Swapping side chains on a minibinder for pyruvate synthase subunit porA

The target is pyruvate synthase subunit porA, possibly a single domain of it: MRKQRTMDGNTAAAYISYAFTEVAAIYPITPSSTMAELVDEWSSAGKENLFGKKVKVVEMQSEAGAAGTVHGSLRAGALTSTYTASQGLLLMIPNMYKIAGELLPTVFHVSARTISAASLNIFGDHSDVMAARQTGFVMLAEGSVQEVMDLSAVAHLSTLKGRLPFINFLMALERATNFKKSKCSITQN

The starting binder is an 87-residue minibinder: QRDPVDRYLRRLRRLRDDADNPEIAAFLSRLLRRIEDAEDEEGDDDDVFDNLPEIFLEDFVEQFADDDDPIIQRMVAALDTWLERQQ

Co-folded model of the target and the binder:
């Protein structure tokens, strides 16, 4: 049997982000809560980040509250992350303008909504992300779980070098896991 | 079987080419070179992917070891410590 690795894109983003994060400011309401739940579970289990400490999880009562906490935590000098869906991202925009205008390094991990049959819903998802991009955040978009593993790490390193906040947007990842196993191994030549 | 690796590299190259910040573009160019060099040295793409976070971390430490930013210094120190523990 060939080596196969199957992983949810939300799990991959949360796994990488945990390593680079000191503080996670979250609003734990579905659908964005999969990544936030994983970070919370790993923190409660004592998983260590790159700094030898568990991630400090701060639960807020709204996406706007979580984004405001990210802003305050970044100003205090903590490596801070948050996790949301594209709909919740709109509530974060006022704080995202502040974060980008102050050149604070951070990564917002954003999952796409389930694609509906209506083209208007698809347009709404892109409009939400494009509106947030206008804040000055740099956007990365992933179309596979393997891309999430690598580009999430790139985001966390690039935000530090560039002093520009990033959106890590997880596109179409449930399709990669919904219909058949994806081969995660890579063959050269 | 090569599609996942090619897609990763293509997306990294697109990010580099689309970056408005020259320092981000230079970092991504160096990272792409490290990934390609690691593949040549090991000859097994599976090992490269399994160690891809280490490649990213090593590249960051090498490039930013002398950076003055306290946040970057803290990240470099953490990455050095983590990389040592992986021995």
């Amino acid at each position: 049997m060939r080596k196969q690795r199957t992983m949810d894109g939300n799990t991959a983003a949360a796994y990488i982000s945990y390593a680079f994060t000191e503080v996670a400011a979250i609003y734990p309401i579905t659908p964005s809560s999969t990544m936030a739940e994983l970070v919370d579970e790993w923190s409660s289990a004592g998983k260590e980040n790159l700094f030898g400490k568990k991630v400090k999880v701060v639960e807020m009562q709204s996406e706007a509250g979580a984004a405001g906490t990210v802003h305050g935590s970044l100003r205090a000098g903590a490596l801070t992350s948050t996790y949301t869906a594209s709909q919740g991202l709109l509530l974060m925009i006022p704080n995202m303008y502040k974060i980008a205008g102050e050149l604070l390094p951070t990564v917002f991990h954003v999952s796409a909504r389930t694609i509906s049959a209506a083209s208007l819903n698809i347009f709404g998802d892109h409009s939400d992300v494009m509106a947030a991009r206008q804040t000055g955040f740099v956007m990365l978009a992933e179309g596979s779980v393997q891309e999430v593993m690598d580009l999430s790490a790139v985001a966390h390193l690039s935000t530090l070098k560039g002093r520009l906040p990033f959106i890590n947007f997880l596109m179409a990842l449930e399709r990669a896991t919904n219909f058949k196993k994806s081969k995660c191994s890579i063959t050269q030549n | 079987q090569r599609d996942p690796v090619d897609r990763y590299l293509r997306r990294l190259r697109r990010l580099r080419d689309d970056a408005d910040n020259p320092e981000i573009a230079a970092f991504l160019s160096r990272l792409l070179r490290r990934i390609e060099d690691a593949e040549d040295e090991e000859g097994d793409d599976d090992d490269v992917f399994d160690n891809l976070p280490e490649i990213f971390l090593e590249d960051f430490v090498e490039q930013f070891a002398d950076d003055d930013d306290p946040i970057i210094q803290r990240m470099v120190a953490a990455l050095d410590t983590w990389l040592e523990r992986q021995q």

Every structure and binding effect here is predicted; none is measured.

Problem: The starting binder is our first template, the best design so far. Its L52, in helix 3, grazes target D150. True or false: L52E is predicted to cost some binding.

Solution: True, predicted binding falls, and the template stands. No reliable pose emerges, possibly because the new glutamate and the target's aspartate repel each other.

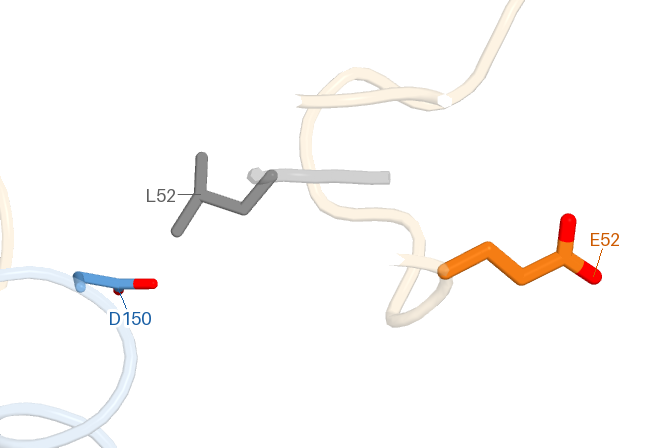
L52E overlaid on the earlier pose near target D150, with the old side chain gray, the new one orange and target residues blue. In every panel, a dashed line is a polar contact in that particular model; the description keeps to bonds found in a majority of the models.

Problem: Binder A19, in a loop, and P53, in helix 3, have no steady target contacts. Is predicted binding better with A19V and P53L?

Solution: Yes, better, and this variant becomes the template. V19 packs against target V138, while L53 brushes target I16, D150 and A153. The pose shifts, and binder D67 gains a salt bridge to target K161. Added nonpolar contact may help, though neither swap can be credited alone.

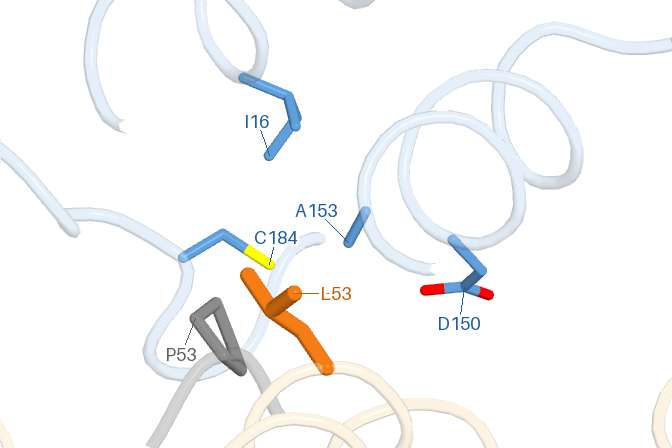
P53L with target I16, D150, A153 and C184.

Problem: Binder F56, in helix 3, rests on target D150 and V154, and loop residue D69 forms a salt bridge with target R163. Does the F56R and D69E variant gain or lose predicted affinity?

Solution: It loses a great deal, with no dependable pose. Arginine probably suits the valine surface poorly, though the longer acid at 69 could also contribute.

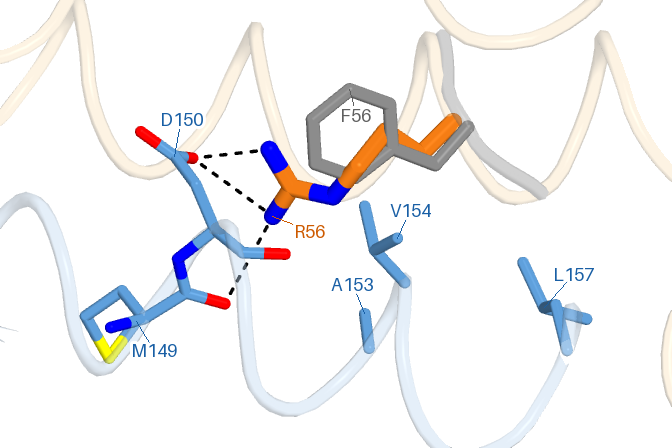
F56R with target D150, A153, V154 and L157.

Problem: In helix 4, binder R74 pairs with target E22, leans on F51 and hydrogen-bonds to the G77 backbone. Binder M75 packs against target F20, F51 and L160. Is the R74S and M75R variant predicted to be the better binder?

Solution: No, it is predicted to be far worse and has no trustworthy pose. Serine cannot keep the salt bridge, and arginine brings charge to a greasy patch. Either could be responsible.

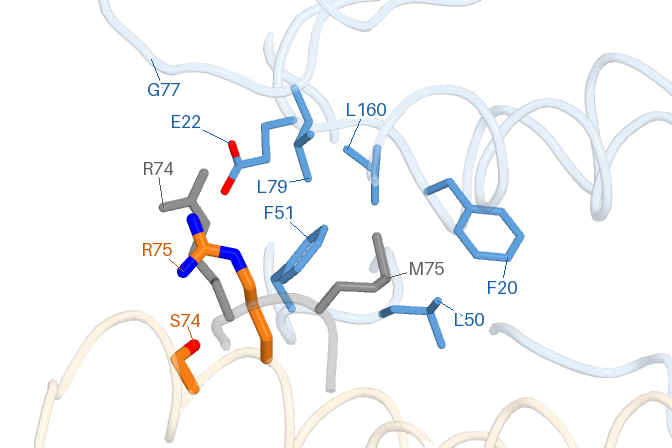
R74S and M75R overlaid on the earlier pose, with target F20, E22, F51 and L160.

Problem: Binder F27, in helix 2, lies against target L157 and S158. How does F27M alter predicted recognition of the target?

Solution: Recognition improves greatly, and the swap joins the template. M27 contacts target S158 and K161. Binder F56 trades target D150 for A153 and L157, and binder I71 reaches target L160. A flexible methionine may let the neighbouring helices settle better than a rigid ring does.

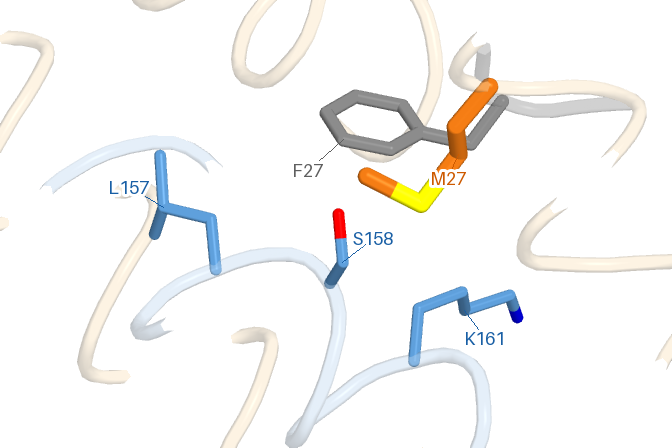
F27M with target L157, S158 and K161.

Problem: Binder D50, in helix 3, lightly touches target K180, S182 and K183. Is predicted binding worse or better with D50Y?

Solution: Much worse. Y50 finds no lasting contact. A small acid probably suits this lysine-rich loop better than a bulky, neutral ring.

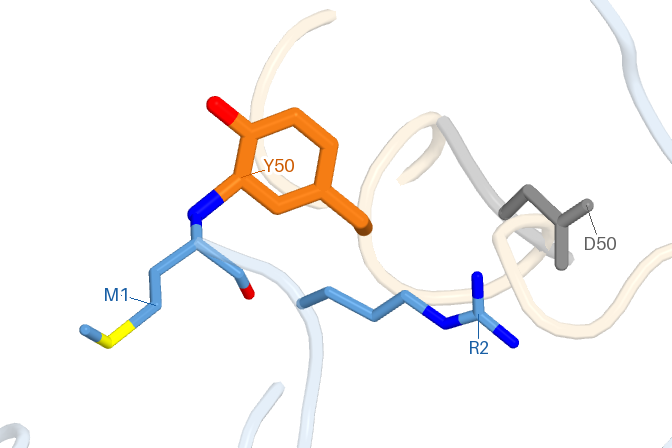
D50Y with target M1 and R2, the old binder overlaid on the new pose.

Problem: Binder Y8, in helix 1, packs against target E147, D150 and L151, while D50 still skims the lysine-rich loop. True or false: Y8D with D50W is predicted to weaken binding.

Solution: True, severely, and no convincing pose remains. Another ring at 50 could be enough to explain it, although an aspartate at 8 would also face the target's acids.

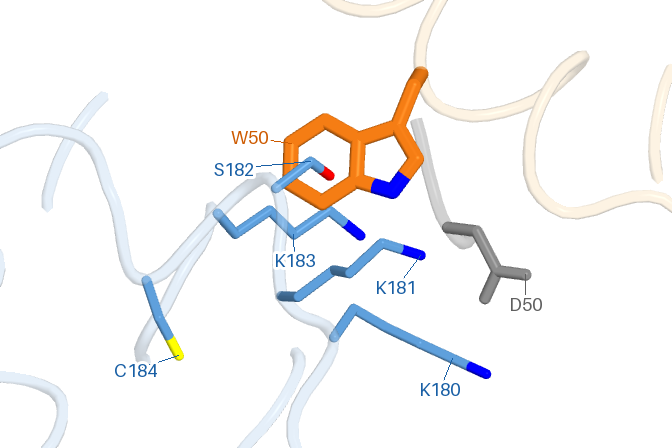
D50W overlaid on the earlier pose, with target K180, S182 and K183.

Problem: Binder R11, in helix 1, forms a salt bridge with target E147 and a hydrogen bond to the A141 backbone. Binder I24, in helix 2, nestles against target G162, L164 and F166. Is predicted binding better with R11L and I24F?

Solution: No, far worse, without a reliable pose. Leucine gives up the arginine's polar bonds, and phenylalanine may crowd the site at 24. The two effects cannot be separated.

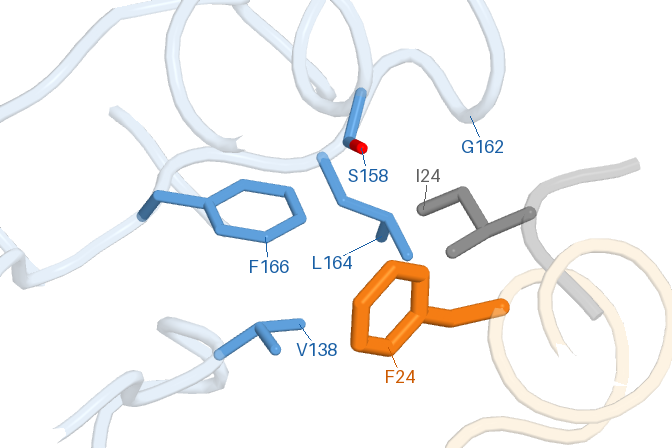
I24F with target V138, G162, L164 and F166.

Problem: Binder R11 has those same partners, and L57, in helix 3, contacts target I186. Does predicted affinity rise or fall with R11E and L57D?

Solution: It falls steeply, and the pose is uncertain. One new acid would face target E147 and the other a nonpolar isoleucine, both plausible mismatches.

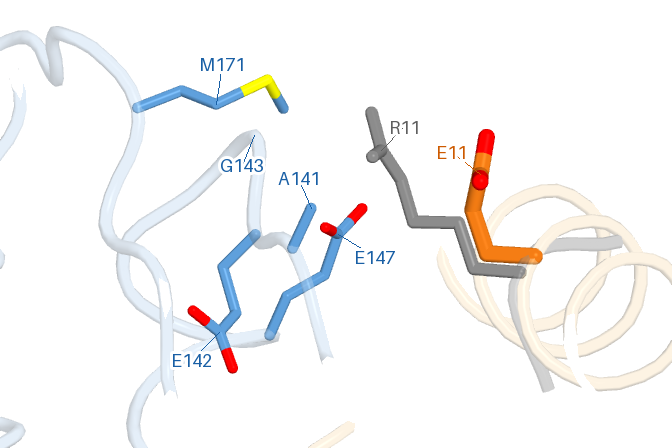
R11E overlaid on the earlier pose, with target A141, E142 and E147.

Problem: In helix 3, binder L52 grazes target D150 and F60 rests on target L157. Is the L52Y and F60Y variant predicted to be the better binder?

Solution: No, it is predicted to be much worse, with no settled pose. Position 52 may lack room for a ring, or the hydroxyl at 60 may be buried without a partner.

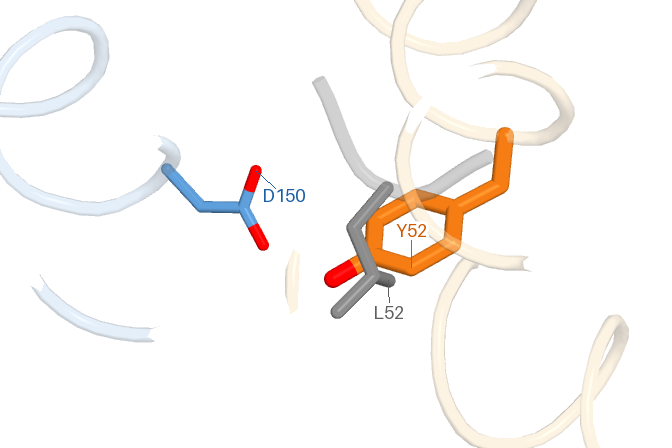
L52Y overlaid on the earlier pose near target D150.

Problem: Binder Y8 covers target E147, D150 and L151. Binder W82, in helix 4, packs against target L50, S185 and I186, hydrogen-bonding to the backbone of the latter two. How do Y8N and W82T alter predicted recognition?

Solution: It is essentially unchanged, and the template stays. N8 hydrogen-bonds to target D150, and T82 still touches target L50 and S185. Binder R7, R11 and L12 pick up packing on target E147, L151 and V154, perhaps offsetting the lost rings.

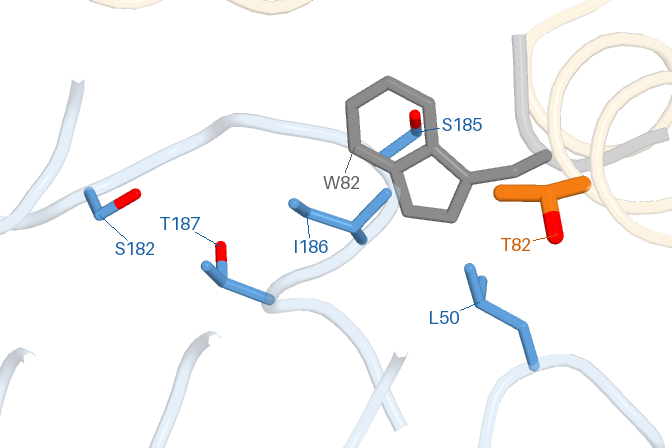
W82T with target L50, S185 and I186.

Problem: In helix 3, binder F49 lies against target Q146 and F64 against target K161. Is predicted binding worse or better with F49L and F64N?

Solution: Better, so both enter the template. L49 has no steady contact, while N64 keeps the packing on target K161 and adds a hydrogen bond to it. A polar partner may suit that lysine, but neither swap is tested alone.

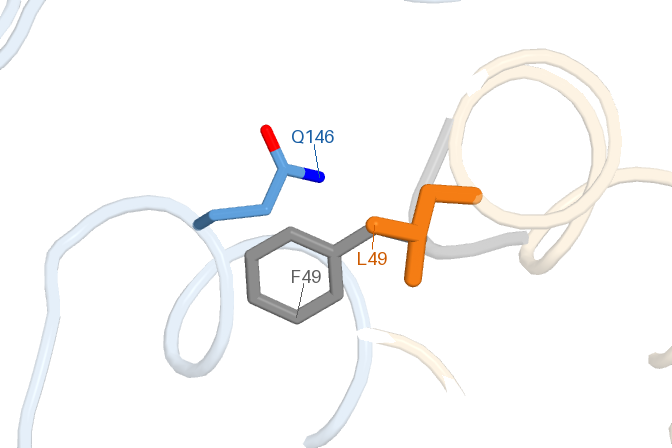
F49L beside target Q146.

Problem: Binder E23, in helix 2, just reaches target K161. True or false: E23W is predicted to cost some binding.

Solution: True, predicted binding drops. W23 packs against target S158 and K161, but binder N21 loses its hydrogen bond to the target G162 backbone, and binder I24 loses target G162 and L164. The large ring seems to displace its neighbours.

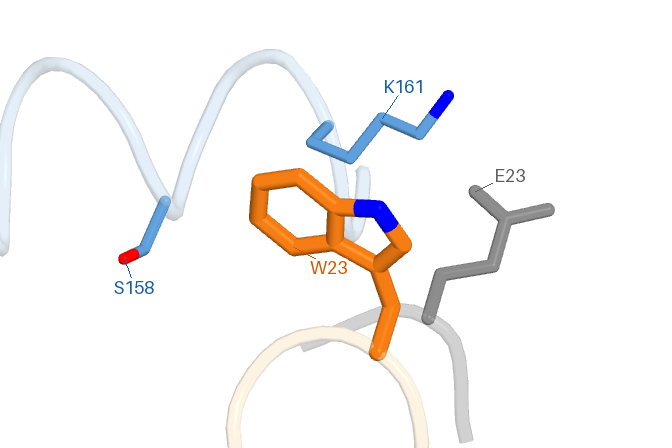
E23W with target S158 and K161.

Problem: Binder E23 again skims target K161, and N51, in helix 3, brushes target K183. Is predicted binding better with E23W and N51Q together?

Solution: No, worse. W23 contacts target K161 and G162, Q51 holds nothing steadily, and the pose shifts. Binder N21 and I24 again lose target G162, which points to the tryptophan.

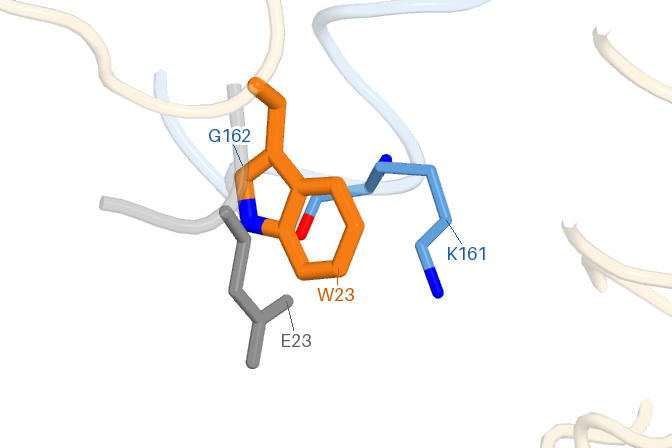
E23W with target K161 and G162.

Problem: Binder L57 now only grazes target F20, L157 and I186. Does L57F gain or lose predicted affinity?

Solution: It gains, giving a new template. F57 packs against all of those residues, and binder F60 regains target L160, although binder F56 slips from target A153 and L157 to D150. The ring probably fills a hydrophobic hollow that leucine leaves partly empty.

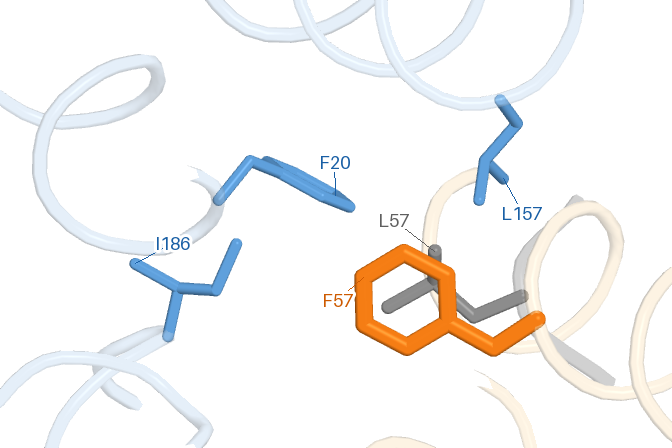
L57F with target F20, L157 and I186.

Problem: Binder R11 bonds to target A141 and E147 and touches L151. Binder I71, in helix 4, rests on target G77 and L79. Is the R11F and I71W variant predicted to be the better binder?

Solution: Yes, it is predicted to be better, and both swaps are kept. F11 packs against target L140, A141 and L151. W71 spreads over target L74, G77, L79, P105 and R163 and hydrogen-bonds to the G77 backbone. Broader packing plausibly outweighs the lost salt bridge, which appears dispensable here, but each ring's share is unknown.

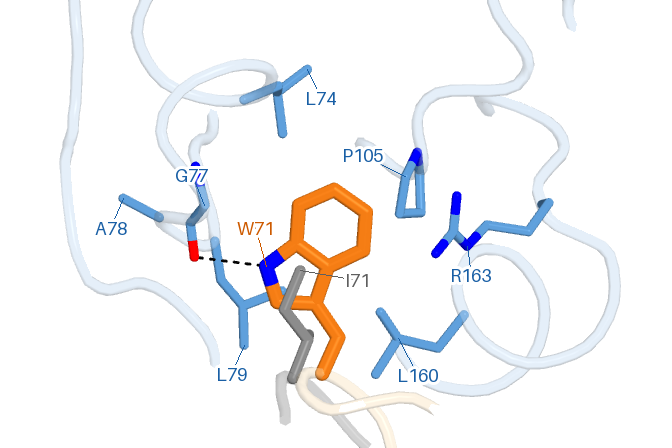
I71W with target L74, G77, L79, P105 and R163.

Problem: Binder L12, in helix 1, contacts target V154, and L53 brushes target I16, D150 and A153. How do L12I and L53Y alter predicted recognition?

Solution: It is about the same, so the template stays. I12 loses steady contact, while Y53 hydrogen-bonds to the target M149 backbone and packs against D150, S182 and I186. Binder Y8 also loses a hydrogen bond to the target Q146 backbone. Gains and losses may cancel.

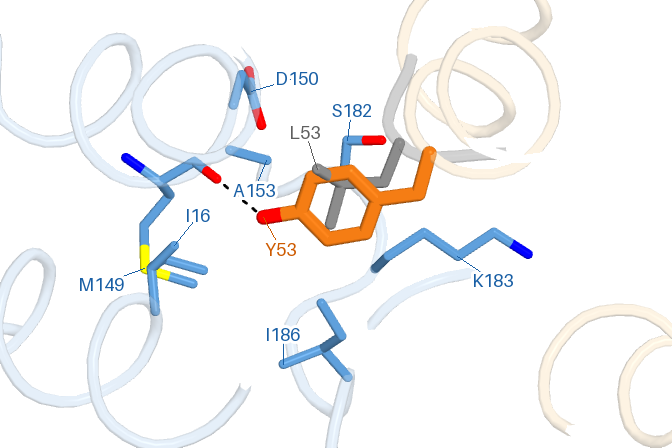
L53Y with target M149, D150, S182 and I186.

The best design carries R11F, A19V, F27M, F49L, P53L, L57F, F64N and I71W. It is predicted to bind far better than the start, with a confidently modelled interface: QRDPVDRYLRFLRRLRDDVDNPEIAAMLSRLLRRIEDAEDEEGDDDDVLDNLLEIFFEDFVEQNADDDDPWIQRMVAALDTWLERQQ

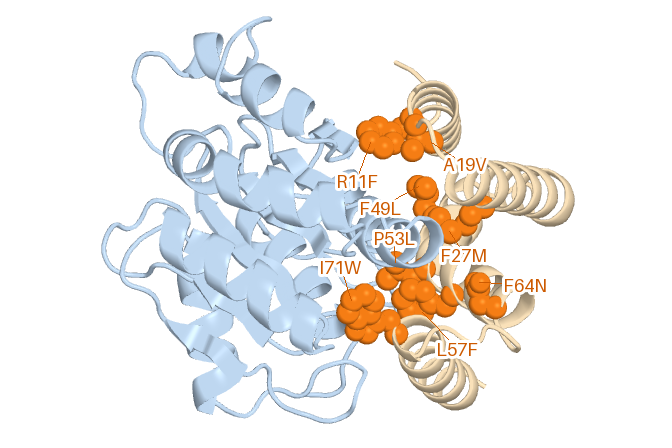
The final complex, with the target pale blue, the binder pale orange and side chains that differ from the start as orange spheres.

The predictions favor a nonpolar core along the target's V154, L157 and L160 helix and the adjoining F20 and F51, covered by binder F56, F57, F60 and M75. The clearest single gains are a flexible methionine at binder position 27 and phenylalanine at 57. As paired swaps, tryptophan at 71 and phenylalanine at 11 are favored too, over the patches around target L79 and L140.

At the rim, the predictions favor polar partners: binder D50 by target R2 and the lysine-rich loop, N64 at target K161, D69 at target R163 and R74 at target E22. Of these, only D50 is tested alone. Binder positions 8 and 82 tolerate smaller, neutral polar residues when changed together.

The predictions argue against an acid at binder position 52, a ring at 50 and tryptophan at 23. Less certainly, since the swaps come in pairs, they discourage charge at core positions 56, 57 and 75, acids at 8 and 11 facing target E147 and D150, and extra bulk at 24, 52 or 60.